Researcher: Which surface of phosphocarrier protein HPr does this antibody Fv cover?

Target: MKIRLNDSTDATEIVSIANRFKNCDIDAQFGRYVIDLKSILGVLSFGLPKDIDINIMGPEIDIEIFNKAIKKWRV

Starting antibody: VH: QVQLVQSGAEVKKPGASVKVSCKAFGYNFTKYTIHWVRQAPGQGLEWVGWIRPFSGTINYAQKFQGRVTMTRDTSISTAYMELSRLRSDDTAVYYCARDTPMANPIDIWGQGTMVTVSS VL: DIQMTQSPSSVSASVGDRVTIACRASESIYVLLNWYQQRPGKAPQLLIYAADDLESGVPSRFSGSGSGTDFTLTINSLQPEDFATYYCQQNGVKSDTFGGGTKLEIK

Backbone model:
Amino acid sequence: MKIRLNDSTDATEIVSIANRFKNCDIDAQFGRYVIDLKSILGVLSFGLPKDIDINIMGPEIDIEIFNKAIKKWRV
Amino acid sequence: QVQLVQSGAEVKKPGASVKVSCKAFGYNFTKYTIHWVRQAPGQGLEWVGWIRPFSGTINYAQKFQGRVTMTRDTSISTAYMELSRLRSDDTAVYYCARDTPMANPIDIWGQGTMVTVSS
Amino acid sequence: DIQMTQSPSSVSASVGDRVTIACRASESIYVLLNWYQQRPGKAPQLLIYAADDLESGVPSRFSGSGSGTDFTLTINSLQPEDFATYYCQQNGVKSDTFGGGTKLEIK
């Protein structure tokens, strides 16, 4: 899934959401750089605003709920 | 048939400890997190903590930190919650409950264990 | 910890009525709110997860809505088995918290 984060408010929100999914591994990718979406420092290191790719691995229901929670940023 | 069966009711004096058991049936015990939730008479639900049976990893509600210990025995598919230094406001029904397939929502609840702390 | 406030604490209604129960979080929990039904003397049961998704086997007369801090549970056309206590719950980073509950009583 590709999303757009505009500023540090968006980064703080999506990191907070990601941290609620304790049974999931969630990666954010820009180009060759891959970071843990649960890391605020990692997300900010992309240099916002940025379009990033999100990859989530975990239980199917958790993936469904996570994708619903981040839908507002989807591009 | 998936179910969680808890140990029987207990009566304790203030200052004592209680250990409640929760035996899992009908599913792979190590794949699901076990939550402990309590309910004082006439009151709402209060989360106590969770344990991951595979690793033994725990997370306790801050209110119970230092008084609660959660353990498990994977050979008998049983989780345990021990609460120490009991006081009268610990009187409650204690539930164990399972996450829905490694998911956030809790889907299967035990029948509850009444713990009475007489002052 | 995130505080969860339910209202009303109790409601009296008749079979066939429509009832709405509110839950407010002290900070945004996005869509990450669950609803539970507890019948007297029984353990709670999951009704709704992720604000508006019905658990398998839950009748369609139950519905959920909301995001952010304000959430509602609606029961259309109450049935006798719906007289119970209802709890909202959030799964948080630090801890889970439940609302104070709403007791639904027969009028």

Modeller: It covers two helical stretches and an adjoining loop, where hydrophobic Phe21 and Ile65 lie among charged residues such as Arg20 and Lys68. Every structure and binding outcome here comes from computation, not experiment. Numbering is sequential along each chain; antibody residues are marked heavy or light, and unmarked residues are HPr's.

Researcher: What comes of lysine in place of light Gly92, which grazes Arg20 from CDR-L3?

Modeller: Predicted affinity falls relative to the parent sequence, meaning the best design so far. No reliable pose emerges; perhaps a long, positive side chain fits poorly beside Arg20.

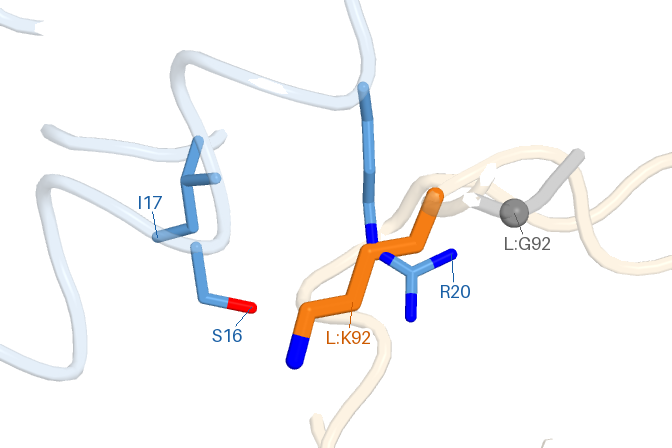
Lysine (orange) in place of light Gly92 (gray), overlaid on the parent pose, with target Ser16, Ile17 and Arg20 in blue. Throughout, dashed lines are the polar contacts of just the one model drawn; a bond that most other predictions lack is treated as absent in the text.

Researcher: In CDR-L1, light Val31 touches Lys68 and Ala69, and light Leu32 touches Arg20 and Phe21. What about tyrosine and phenylalanine in their respective places?

Modeller: Predicted affinity falls, and the pose is uncertain. Added bulk may crowd the interface, but neither mutation can be singled out.

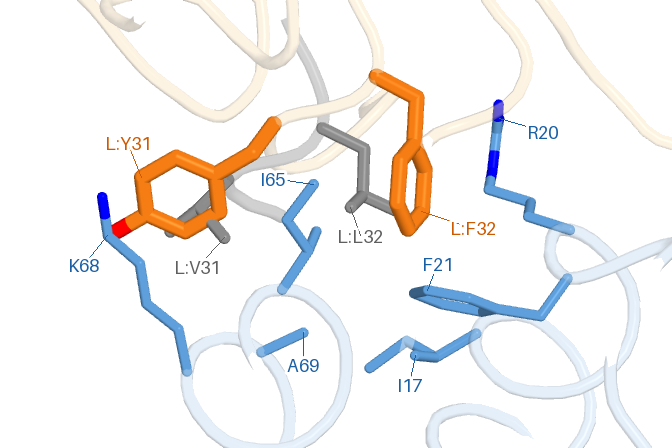
Light Tyr31 and light Phe32, with Arg20, Phe21, Lys68 and Ala69.

Researcher: And tryptophan in place of light Ile29, which brushes Arg20, with histidine in place of light Tyr30, which rests against Glu13 and Ile17?

Modeller: This design falls in predicted affinity. Without a dependable pose, contacts cannot explain why.

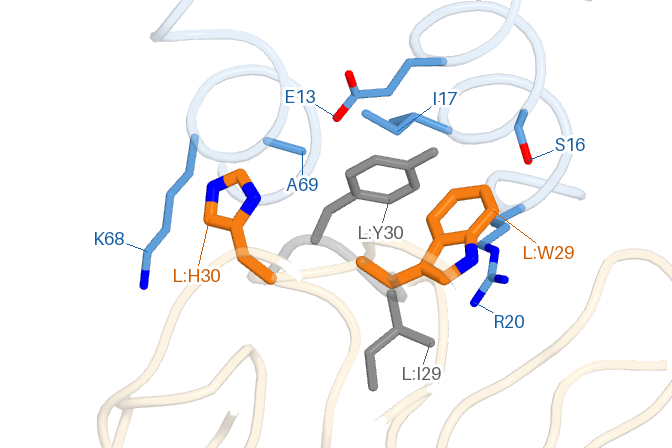
Light Trp29 and light His30, with Glu13, Ile17 and Arg20.

Researcher: Take glutamate in place of light Val31, against Lys68 and Ala69, and tyrosine in place of light Asp53, which salt-bridges Lys68 from CDR-L2 but sits near Glu64.

Modeller: Modelled affinity falls, with no clear placement. Losing a hydrophobic contact and a salt bridge together may be responsible.

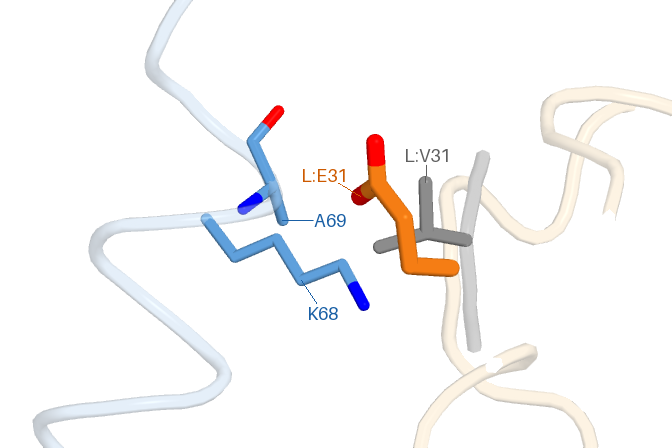
Light Glu31 overlaid on the parent pose, with Lys68 and Ala69.

Researcher: Light Ala50 touches Ile65 and hydrogen-bonds Lys68 through its backbone. Suppose serine takes its place, with tyrosine in place of light Asp52, another salt-bridge partner of Lys68?

Modeller: Expected affinity falls, and the new contacts are unresolved. Removing a negative charge beside Lys68 is a plausible cost.

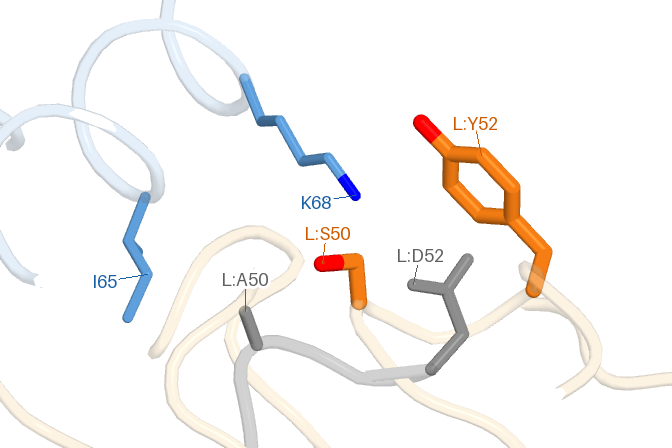
Light Ser50 and light Tyr52, with Ile65 and Lys68.

Researcher: How about threonine in place of heavy Asn104, which skims Phe21 and Asp62 from CDR-H3, and asparagine in place of light Tyr30, against Glu13 and Ile17?

Modeller: Predicted affinity rises, making this the parent sequence. The threonine nestles against Ile61, Asp62 and Ile65, while the asparagine touches Ile17 and hydrogen-bonds Ala69's backbone. Heavy Ala103 also meets Phe21. Either mutation could underlie the apparently closer fit.

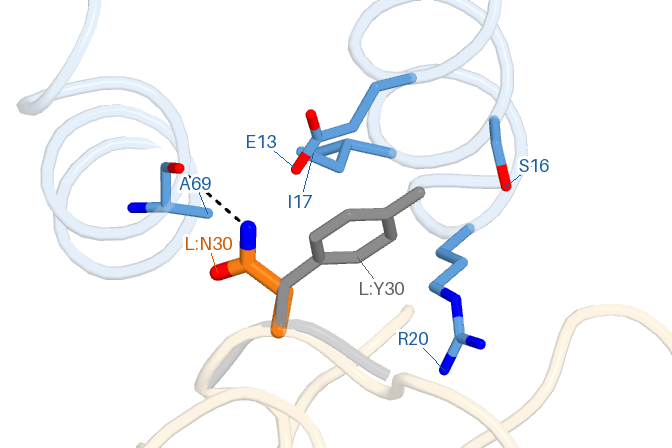
Asparagine in place of light Tyr30, with Glu13, Ile17 and Ala69.

Researcher: Consider tryptophan in place of that heavy Thr104, glutamate in place of light Ile29, now against Arg20, and aspartate in place of light Ala50, against Ile65 and Lys68.

Modeller: Predicted affinity falls sharply, leaving no trustworthy pose. Bulk or charge probably disrupts these closely packed positions.

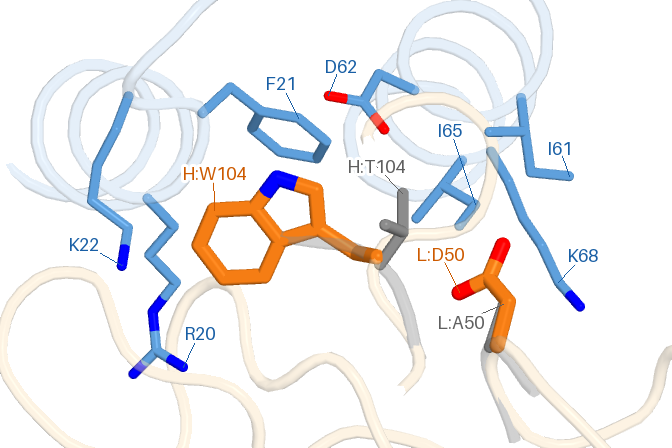
Heavy Trp104 and light Asp50 overlaid on the parent pose, with Ile61, Asp62, Ile65 and Lys68.

Researcher: What about aspartate in place of heavy Pro101, which touches Pro59, and leucine in place of light Asp96, which lacks a steady target contact?

Modeller: Modelled affinity rises, and both carry forward. The new aspartate meets Phe21 and hydrogen-bonds the backbone of Lys22 and Asn23, perhaps outweighing repulsion from Asp62. The leucine makes no lasting contact, though it could contribute indirectly.

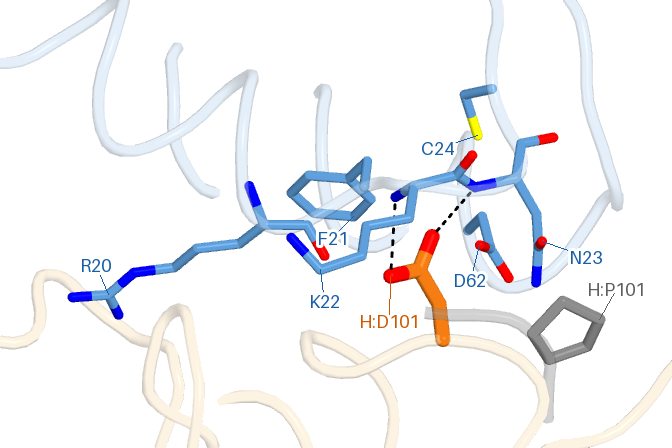
Aspartate in place of heavy Pro101, the old antibody overlaid on the new pose, with Phe21, Lys22, Asn23 and Asp62.

Researcher: And serine in place of light Asp53, beside Lys68 and Glu64, with isoleucine in place of light Val93, which grazes Arg20 and Lys22?

Modeller: Predicted affinity rises, so both stay. Serine hydrogen-bonds Lys68, plausibly holding that partner without repelling Glu64. Isoleucine only brushes Ser16 and Arg20.

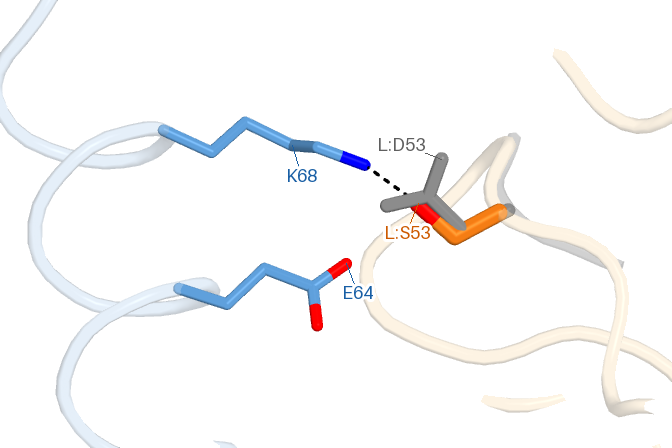
Serine in place of light Asp53, with Glu64 and Lys68.

Researcher: What happens with leucine in place of heavy Met102 and lysine in place of light Gly92, both in slight contact with Arg20?

Modeller: Computed affinity falls. Both new residues hydrogen-bond Arg20 through their backbones, but light Leu32 loses its packing there. Lysine is the likelier cause, given its earlier result alone.

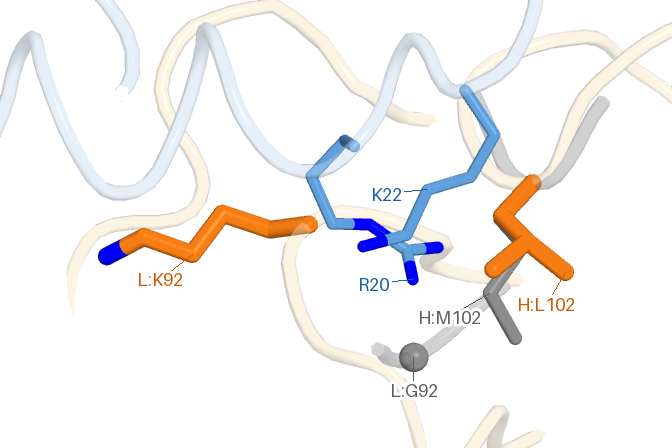
Heavy Leu102 and light Lys92, with Arg20 and Lys22.

Researcher: And leucine in place of heavy Thr100, whose backbone hydrogen-bonds Asn23?

Modeller: Predicted affinity rises, and leucine joins the parent sequence. It keeps that bond and reaches Pro59, while heavy Thr104 settles against Ile61. Extra hydrophobic contact probably helps.

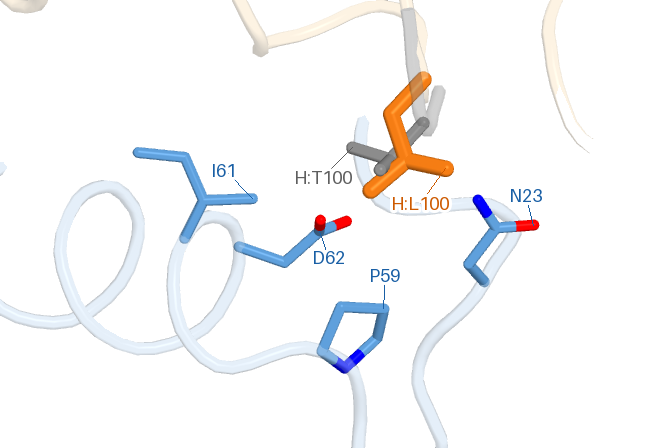
Leucine in place of heavy Thr100, with Asn23, Pro59 and Ile61.

Researcher: Suppose we have isoleucine in place of both light Asp52, paired with Lys68, and light Gly92, skimming Arg20?

Modeller: Expected affinity falls steeply, with no credible pose. The lost salt bridge, crowding near Arg20, or both could explain it.

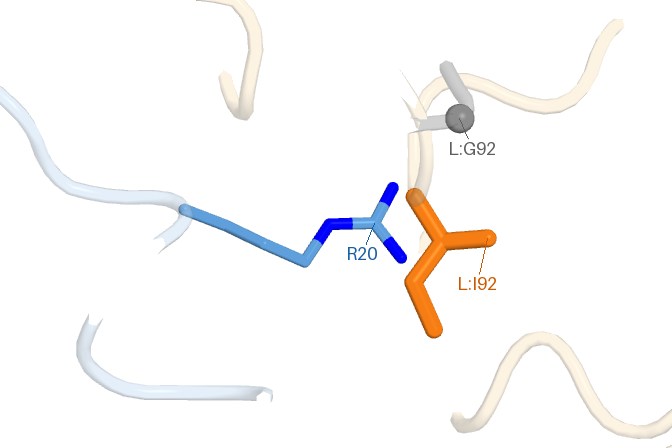
Light Ile92 overlaid on the parent pose, with Arg20.

Researcher: Take methionine in place of light Asn30, bonded to Ala69, and glutamate in place of both light Val31, against Lys68 and Ala69, and light Gly92, near Arg20.

Modeller: There is a large fall in predicted affinity. Methionine touches Ile17 but loses the Ala69 hydrogen bond, and both glutamates hardly reach the target. Nearby opposite charges apparently cannot replace close fit.

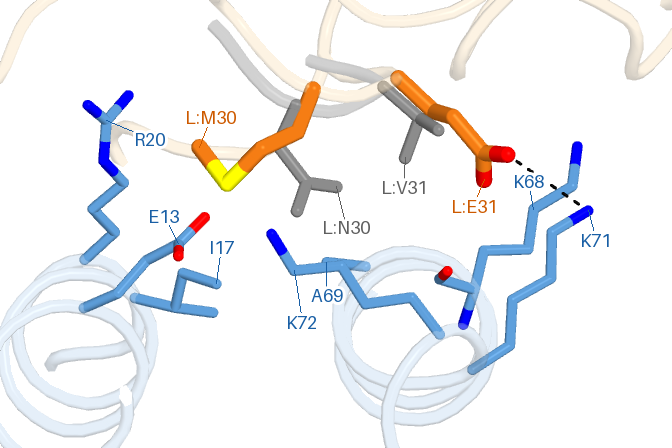
Light Met30 and light Glu31, with Ile17, Lys68 and Ala69.

Researcher: What about leucine in place of heavy Met102, now against Arg20 and Lys22, with phenylalanine in place of light Leu32, against Arg20?

Modeller: Predicted affinity rises, and both are kept. Leucine preserves methionine's contacts, while the ring spans Arg20, Phe21, Ile65 and Ala69, plausibly filling space between the helices. Each mutation appears in an earlier discarded design, so context seems to matter.

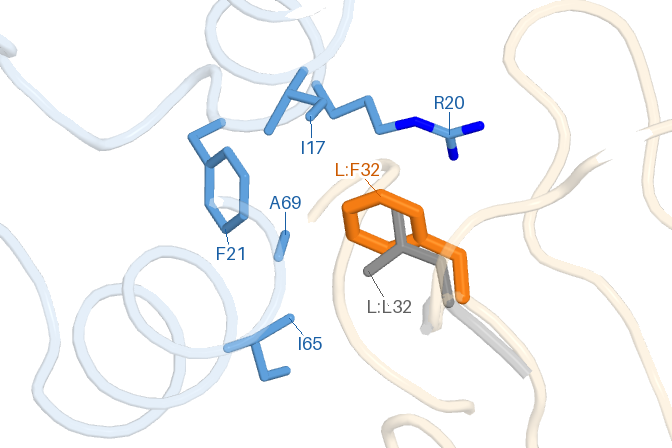
Phenylalanine in place of light Leu32, with Arg20, Phe21, Ile65 and Ala69.

Researcher: And threonine in place of light Ile93, which now leans on Arg20?

Modeller: Predicted affinity holds about level, and the parent sequence stands. Threonine loses that contact, but the backbone of light Gly92 gains a hydrogen bond to Arg20, possibly compensating.

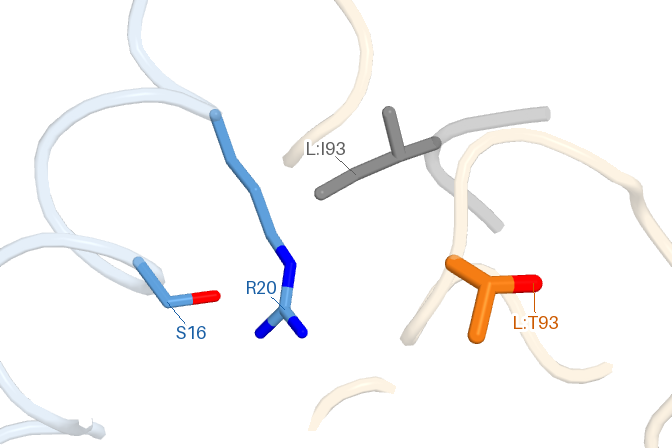
Threonine in place of light Ile93, with Ser16 and Arg20.

Researcher: Consider arginine in place of heavy Leu100, which contacts Asn23 and Pro59, and glutamate in place of heavy Ala103, against Arg20 and Phe21.

Modeller: Modelled affinity falls a long way. Glutamate salt-bridges Arg20, but arginine merely grazes Ile61, and heavy Leu102 slips off Arg20. The lost contacts seem to outweigh the new charge pair.

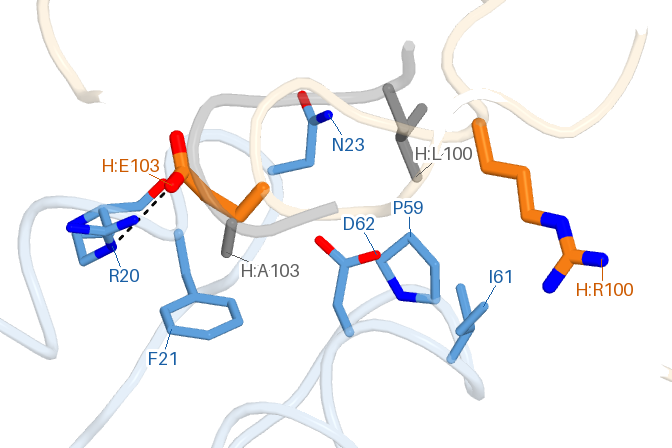
Heavy Arg100 and heavy Glu103, with Arg20, Phe21, Asn23 and Pro59.

Researcher: What of arginine in place of light Ala50, which sits against Ile65 and Lys68?

Modeller: Predicted affinity falls sharply, and no convincing pose remains. Arginine is probably too large here, and may repel Lys68.

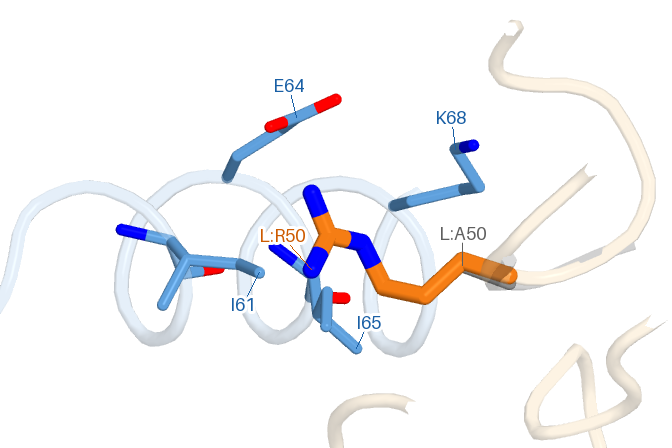
Light Arg50 overlaid on the parent pose, with Glu64, Ile65 and Lys68.

Researcher: Heavy Asp101 contacts Lys22 and Asn23, near Asp62. What about glycine in its place, with tyrosine in place of CDR-H1's heavy Thr33 and aspartate in place of light Lys94, neither steadily touching HPr?

Modeller: Predicted affinity rises, and all three carry forward. Light Asp94 salt-bridges Arg20 and Lys22, while tyrosine and glycine make only glancing contacts. The new charge pairs and less repulsion from Asp62 may both help, but their shares are unknown.

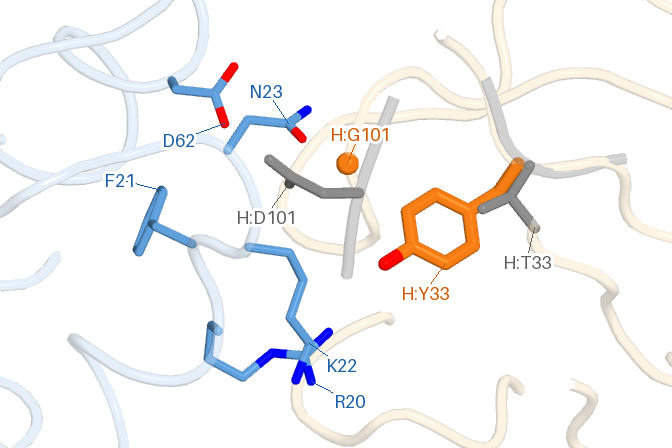
Heavy Gly101 and heavy Tyr33, with Arg20, Lys22, Asn23 and Asp62.

Researcher: Which design is best overall?

Modeller: That one, with a confidently modelled interface and predicted affinity far above the start: VH: QVQLVQSGAEVKKPGASVKVSCKAFGYNFTKYYIHWVRQAPGQGLEWVGWIRPFSGTINYAQKFQGRVTMTRDTSISTAYMELSRLRSDDTAVYYCARDLGLATPIDIWGQGTMVTVSS VL: DIQMTQSPSSVSASVGDRVTIACRASESINVFLNWYQQRPGKAPQLLIYAADSLESGVPSRFSGSGSGTDFTLTINSLQPEDFATYYCQQNGIDSLTFGGGTKLEIK

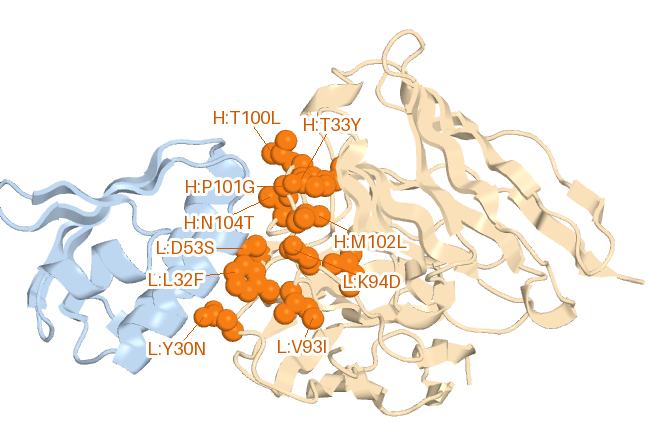
The final complex, with HPr pale blue, the antibody pale orange and side chains differing from the start as orange spheres.

Researcher: What does this target want from a binder?

Modeller: The predictions favor close packing across the helices: aromatic rings at light Phe32 and light Tyr49, and compact side chains at light Val31, light Ala50, heavy Ala103 and heavy Thr104. Hydrophobic heavy Leu100 and heavy Leu102 cover the loop residues Pro59 and Lys22.

Around that core they favor matched polar partners: acidic light Asp52 for Lys68, acidic light Asp94 for Arg20 and Lys22, neutral light Ser53 between Glu64 and Lys68, and light Asn30 for Ala69's backbone. Antibody backbone hydrogen bonds also hold Arg20, Asn23 and Lys68.

They disfavor bulk or charge in place of light Ala50, light Gly92 or light Val31, and loss of the light Asp52 salt bridge. Most of these preferences rest on combined mutations; the most direct support is for heavy Leu100 and against light Arg50 and light Lys92.